# Replacing residues in a nanobody against gamma-glutamylcyclotransferase

The target is gamma-glutamylcyclotransferase from Rhabditida.

Target sequence: MSQKASNTDNCFYYFAYGSNLLDERMHLQIKSAKYVSTGVLLNYRLGFYDHGLRWMGAVASVEQSKGDEVWGCVWHVPWSFSDDLDIQESSYHRLDVNVKVESSVIICRTYQYSNPNRQRKLPSPHYKLVIISGAIEHSLPSDYIKKLKAIKDNGYKGPIALDLIVLKYLNSNTHN

Starting nanobody, numbered sequentially along its chain: EVQLVESGGGLVQAGGSLRLSCVASGISIEFALLAWYRQPPGNERDWVATILIAILKYADSVKGRFTVSRDNAKNTLYLQMNSLEPEDTATYYCWDNQNKIWGQGTLVTVSS

Computed backbone of the complex, before any changes:
């Protein structure tokens, strides 16, 4: 009697810190995901590792790191899309994390890159732009956005298989 | 300090066109999340359009008629309004979402 039947009752919380910060990217495959809030994952740091073919550069992950923090988006994702999200994150494993949102803590699923022999490498300009755009779109703290902008990229200028509007910005600035 | 100054408002007949400008100072608009809002007389401010990088979004009531753009060299945001209707009569405001700053507004009156 205390539980309310609704579509939101059939959802799980998902914490995104990479490309799924951007609405356009998140809804490319998970159309019915609903943004809940911006949140922070305390005592973790954002890093970029190895080389993925999706973005032609290092892939993002989070690792425990005392005193550091990772900002991101909390999404409500229908359970019917749980396997689809796993497939999107196939090089990652699920991790349950405590995400601080305003005065509350929400237990969220996130994804951590699975390679134990991972090496720090640079993300592509494309991946970096998508992450920064999502961070701006959802009003992540300005100091955090400055840190994202300061991340060096690998200078890749070739194609990306994903067709995202935000990436047209890089094409329109090819003269630069 | 961040400032936004709108201009280009005026009186126009229905079916006409008008271009609004929003000159920014104290910020670079290239990576800013900027928006146009409008406030019809006696009403609340309504969202009109948003620009973030290459991502453009429009309220349903203005899709196909209004275009938002920017000129990074002039640090200026534009709103091109075509096929104007009397319902478009409002004070139009520029908004910087990150800094939570409004411009002073510019009045657009569309006569029948």
């Amino acid at each position: 009697m205390s539980q309310k039947a609704s579509n939101t009752d059939n959802c799980f919380y998902y914490f995104a810190y990479g490309s799924n910060l951007l609405d356009e990217r998140m809804h490319l495959q998970i159309k019915s995901a609903k943004y809940v809030s911006t949140g922070v994952l305390l005592n973790y740091r954002l890093g970029f590792y190895d080389h993925g073919l999706r973005w032609m550069g290092a892939v993002a992950s989070v690792e425990q790191s005392k005193g550091d923090e990772v900002w991101g988006c909390v999404w409500h994702v229908p359970w019917s899309f749980s396997d689809d999200l796993d497939i999107q994150e196939s090089s990652y494993h699920r991790l349950d994390v405590n995400v601080k949102v305003e005065s509350s803590v929400i237990i969220c699923r996130t994804y951590q890159y699975s390679n134990p022999n991972r090496q720090r490498k640079l993300p592509s300009p494309h991946y970096k732009l998508v992450i920064i755009s999502g961070a701006i779109e959802h009003s992540l703290p300005s100091d955090y956005i400055k840190k994202l902008k300061a991340i060096k990229d690998n200078g890749y200028k070739g194609p990306i298989a994903l067709d995202l509007i935000v990436l047209k910005y890089l094409n329109s600035n090819t003269h630069n | 300090e961040v400032q936004l100054v709108e201009s280009g408002g005026g009186l126009v007949q229905a079916g006409g066109s008008l271009r609004l400008s929003c000159v920014a100072s104290g910020i670079s608009i290239e990576f800013a999340l900027l928006a146009w809002y409008r406030q019809p007389p006696g009403n609340e401010r309504d969202w009109v359009a948003t620009i973030l990088i290459a991502i453009l979004k429009y309220a349903d009531s203005v899709k196909g008629r209004f275009t938002v753009s920017r000129d990074n060299a002039k640090n200026t945001l534009y709103l091109q309004m075509n096929s104007l209707e009397p319902e478009d009569t409002a004070t139009y405001y520029c908004w910087d979402n990150q800094n939570k700053i409004w411009g002073q507004g510019t009045l657009v009156t569309v006569s029948s």

Every structure here, and every gain, loss or tie, is computed rather than measured.

## 1. L52F

L52F, in the binder's CDR2 loop, is predicted to diminish binding greatly. The leucine rests against target I136 and E137, whereas the mutant has no reliably modelled position on the target. An aromatic ring may be too bulky here. The starting design remains the incumbent.

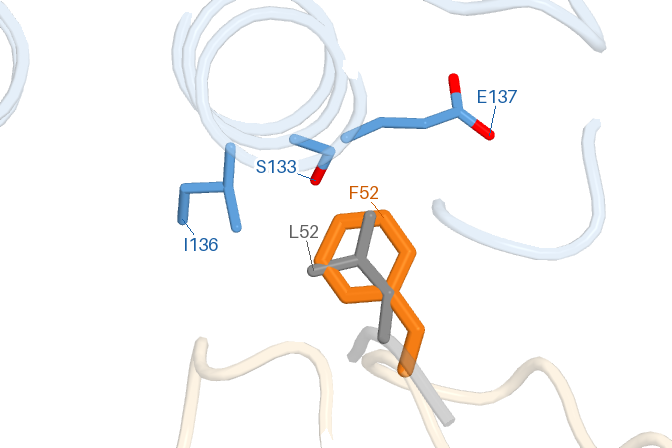
L52F near target S133, I136 and E137, with the old side chain gray, the new one orange and target residues blue. Here and below, any dashes link polar atoms that lie close in one sampled model; the discussion ignores those that don't recur across predictions.

## 2. F31S+N97I

With F31S+N97I, computed binding goes down sharply. In the incumbent, F31 in CDR1 lies against target Y169, and N97 in CDR3 hydrogen-bonds to target S139. The mutant yields no trustworthy complex. Serine removes the ring and isoleucine removes the polar group, so either could be responsible.

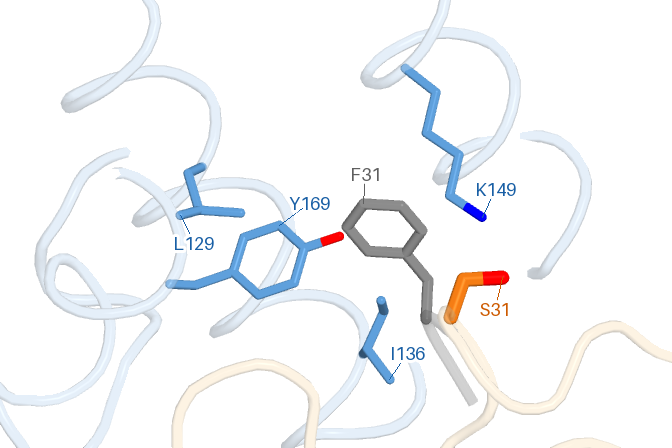
F31S laid onto the earlier design's pose, near target L129, I136, K149 and Y169.

## 3. F31L+L33P

The CDR1 mutant F31L+L33P is expected to be a much weaker binder. It replaces the ring that meets target Y169 and a leucine that only grazes target I136 and E137. Its own contacts are uncertain. Lost aromatic surface, a backbone strained by proline, or both could explain the drop.

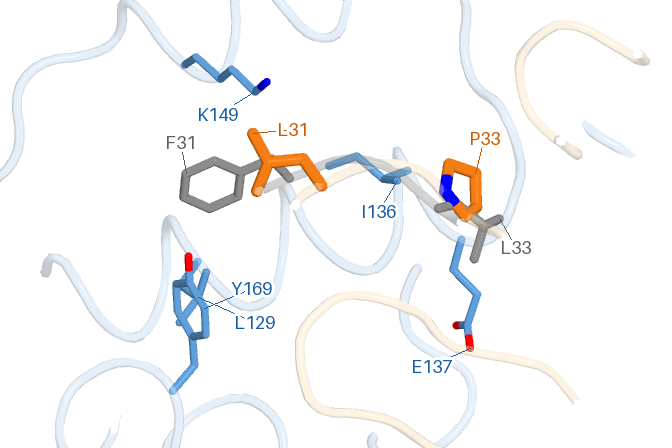
F31L+L33P with target I136, E137 and Y169 among the residues drawn.

## 4. I53Y

I53Y, in CDR2, is predicted to be very harmful. The isoleucine nestles among target L129, V166 and Y169, a hydrophobic patch well matched to its branched hydrocarbon. No convincing arrangement emerges with tyrosine, whose longer, hydroxyl-tipped side chain probably fits poorly.

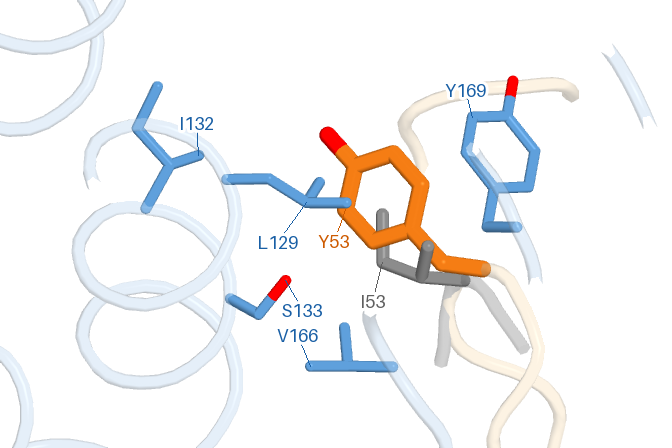
I53Y among target L129, I132, S133, V166 and Y169.

## 5. N97D

Computed binding goes far down with N97D. The binder's asparagine hydrogen-bonds to target S139, while the mutant cannot be placed with confidence. Aspartate is similar in size, so its negative charge or its inability to donate a hydrogen bond is a likelier cause than crowding.

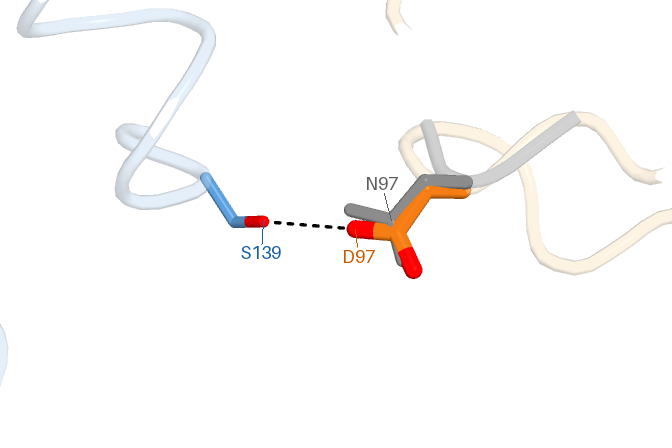
N97D beside target S139.

## 6. A54M+Q98Y

A54M+Q98Y is predicted to diminish binding. The small A54 in CDR2 sits against target I165, V166 and Y169, and Q98 in CDR3 just brushes target I136. The mutant's interface is unresolved. Both replacements add bulk and might cause crowding, but their effects cannot be separated.

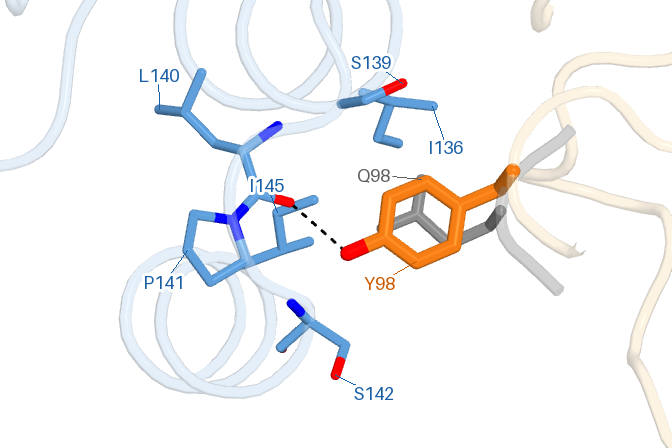
Q98Y near target I136, S139, L140, P141, S142 and I145.

## 7. L33I+Q98E

A far weaker binder is expected from L33I+Q98E. Both original residues only skim target I136, with binder L33 also near target E137, and the mutant gives no dependable complex. Such light contacts do not explain so large a loss, though altered branching or the added charge might contribute.

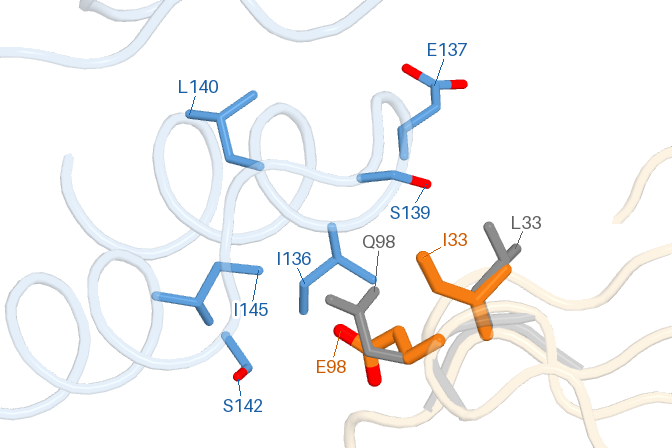
L33I+Q98E laid onto the earlier design's pose, near target I136, E137 and S139.

## 8. L33D

L33D is predicted to be harmful. The leucine makes glancing contact with target I136 and E137, and the aspartate's contacts cannot be assigned. A carboxylate would plausibly be repelled by the target's glutamate and make a poor neighbor for its isoleucine.

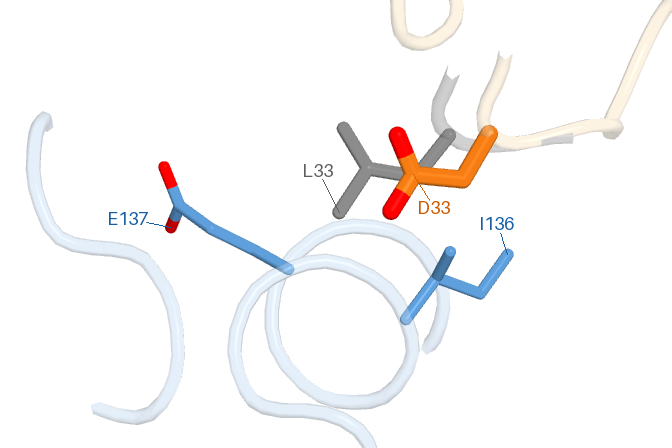
L33D beside target I136 and E137.

## 9. I53P

I53P sends computed binding steeply down. The isoleucine's fit against target L129, V166 and Y169 gives way to an ill-defined complex. Proline has less reach and constrains the backbone. Since tyrosine also fares badly, this site seems to need a particular shape.

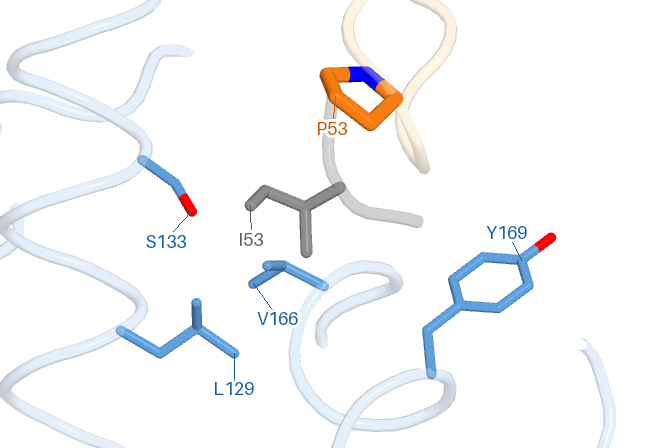
I53P with target L129, S133, V166 and Y169.

## 10. I55L

I55L, in CDR2, is predicted to be harmless, leaving binding about level. Isoleucine touches target L22 and V166, while leucine touches target I165 and V166. Trading one hydrophobic neighbor for another appears to be an even exchange. The starting design is still the incumbent.

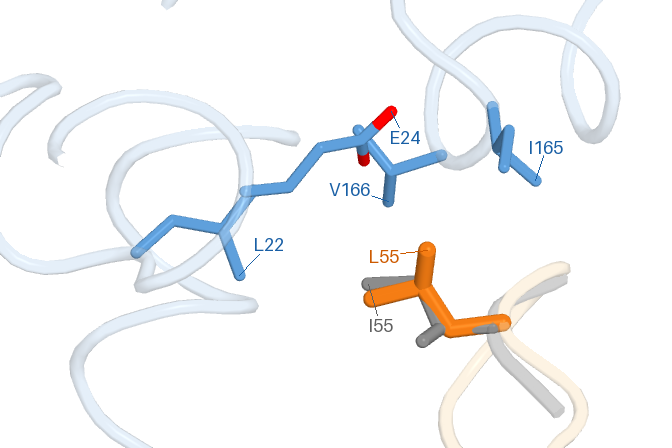
I55L near target L22, E24, I165 and V166.

## 11. Q98N

Q98N is predicted to boost binding, and this mutant becomes the incumbent. Where glutamine hardly reaches target I136, asparagine hydrogen-bonds to that residue's backbone and to target S139. Shortening the side chain by one carbon apparently positions the same amide group better.

Elsewhere, binder F31 gains contact with target I136 and binder I55 with target I165, while the salt bridge from binder K57 to target E137 disappears. The benefit may therefore include a wider settling of the interface.

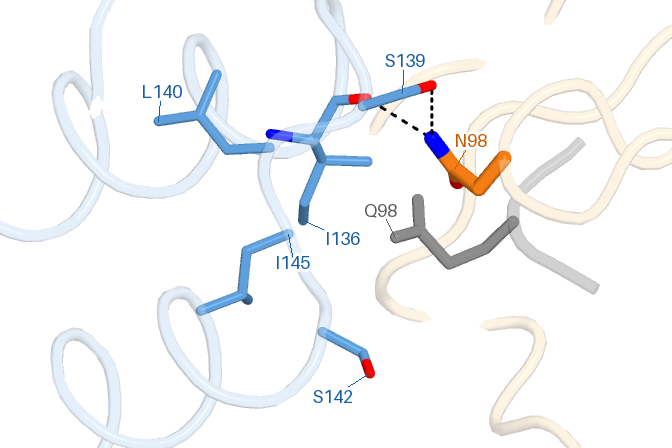
Q98N with target I136, S139, L140, S142 and I145.

## 12. F31W

Computed binding goes up when F31W is added, and it is carried forward with Q98N. The incumbent's phenylalanine contacts target I136, K149 and Y169. Tryptophan keeps the first two, gives up Y169 and reaches target L129 and I132. Its larger ring system probably covers more of this hydrophobic helical surface. Binder A54 also picks up target K168.

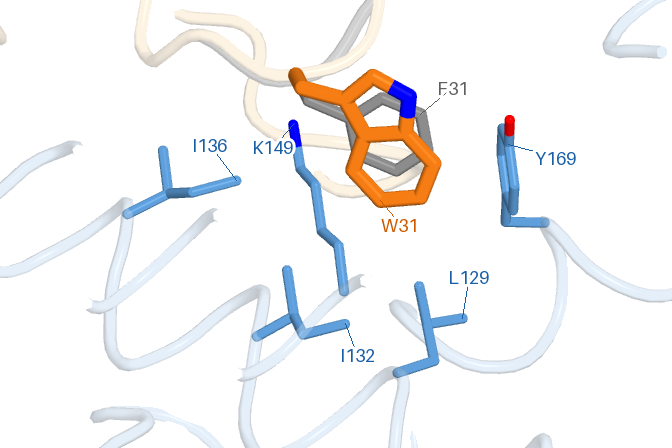
F31W among target L129, I132, I136, K149 and Y169.

## 13. L52I

L52I is expected to make a much weaker binder, so the incumbent stands. Either side chain contacts target I136 and E137, but the surroundings change. Binder N98 loses its hydrogen bond to the backbone of target I136, and binder A54 and I55 lose target K168 and I165, respectively.

The mutant regains two links of the starting design, binder K57 to target E137 and binder N97 to target S139, but they do not compensate. Branching closer to the backbone may shift how the whole nanobody sits.

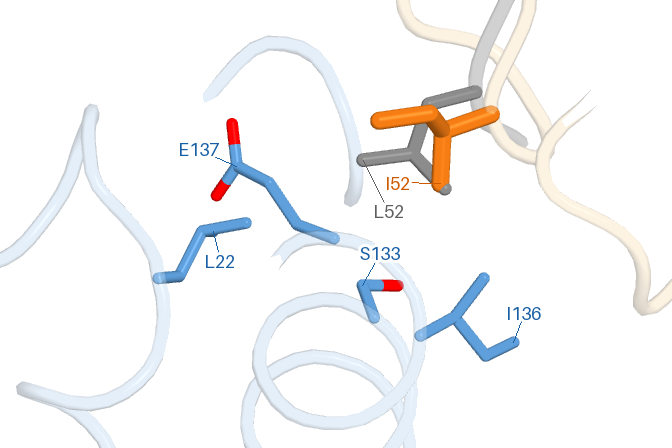
L52I near target L22, S133, I136 and E137.

## 14. I53F+N98W

I53F+N98W is predicted to be strongly harmful and is not kept. In the incumbent, I53 fits against target L129, V166 and Y169, and N98 hydrogen-bonds to target I136 and S139. The mutant finds no credible docking arrangement. Phenylalanine may crowd the patch and tryptophan cannot mimic a small amide, but neither is tested alone.

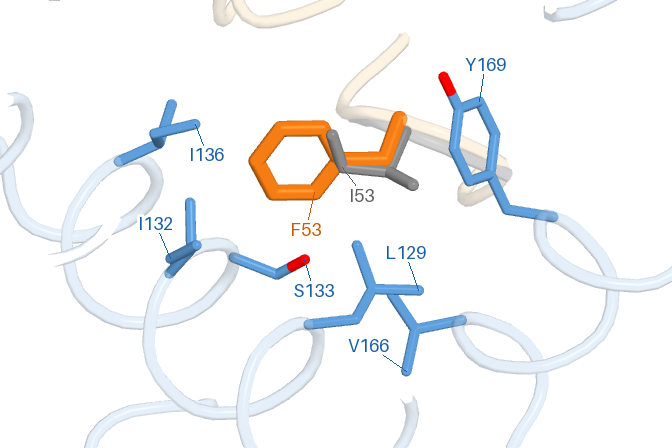
I53F laid onto the earlier design's pose, near target L129, S133, V166 and Y169.

## 15. I29V+L33F

The CDR1 pair I29V+L33F is predicted to be helpful and joins the incumbent. Binder position 29 has no consistent target contact before or after. Position 33 lies against target E137 as either leucine or phenylalanine, and binder W31 now adds target Y169. The pair may adjust the loop to seat the tryptophan better, though neither replacement can be credited separately.

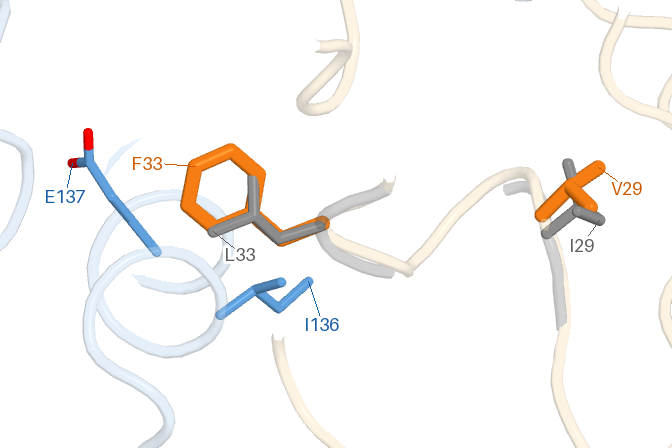
I29V+L33F with target I136 and E137.

## What this target wants

The best design overall carries I29V+F31W+L33F+Q98N. Its interface is modelled with confidence, and it is expected to be a far stronger binder than the starting nanobody.

Final sequence: EVQLVESGGGLVQAGGSLRLSCVASGISVEWAFLAWYRQPPGNERDWVATILIAILKYADSVKGRFTVSRDNAKNTLYLQMNSLEPEDTATYYCWDNNNKIWGQGTLVTVSS

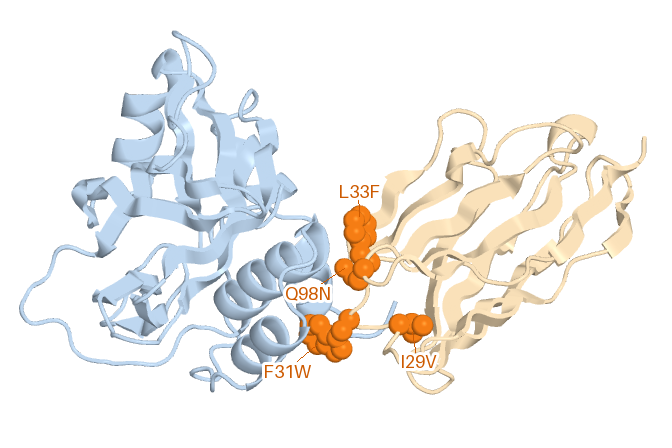
The final complex, with the target pale blue, the binder pale orange and side chains that differ from the start as orange spheres.

The predictions favor a closely fitted hydrophobic surface supported by well-placed hydrogen bonds. In CDR1, they favor a large aromatic at position 31, where tryptophan spans target L129, I132, I136, K149 and Y169. Binder E30, never varied, hydrogen-bonds to target Y169, and binder F33, favored together with V29, lies against target E137.

In CDR2, the preference is for aliphatic side chains: leucine at 52 against target I136 and E137, and isoleucine at 53 against target L129, S133, V166 and Y169. Alanine is retained at 54, and either isoleucine or leucine serves at 55, with both positions beside target V166. In CDR3, a short, neutral amide at 98 suits target S139 and the backbone of target I136. The salt bridge from binder K57 appears dispensable.

The predictions disfavor phenylalanine or isoleucine at binder position 52, tyrosine or proline at 53, and aspartate at 33 or 97. Smaller residues at 31 and aromatic or acidic ones at 98 also look unfavorable, although that evidence comes only from paired replacements.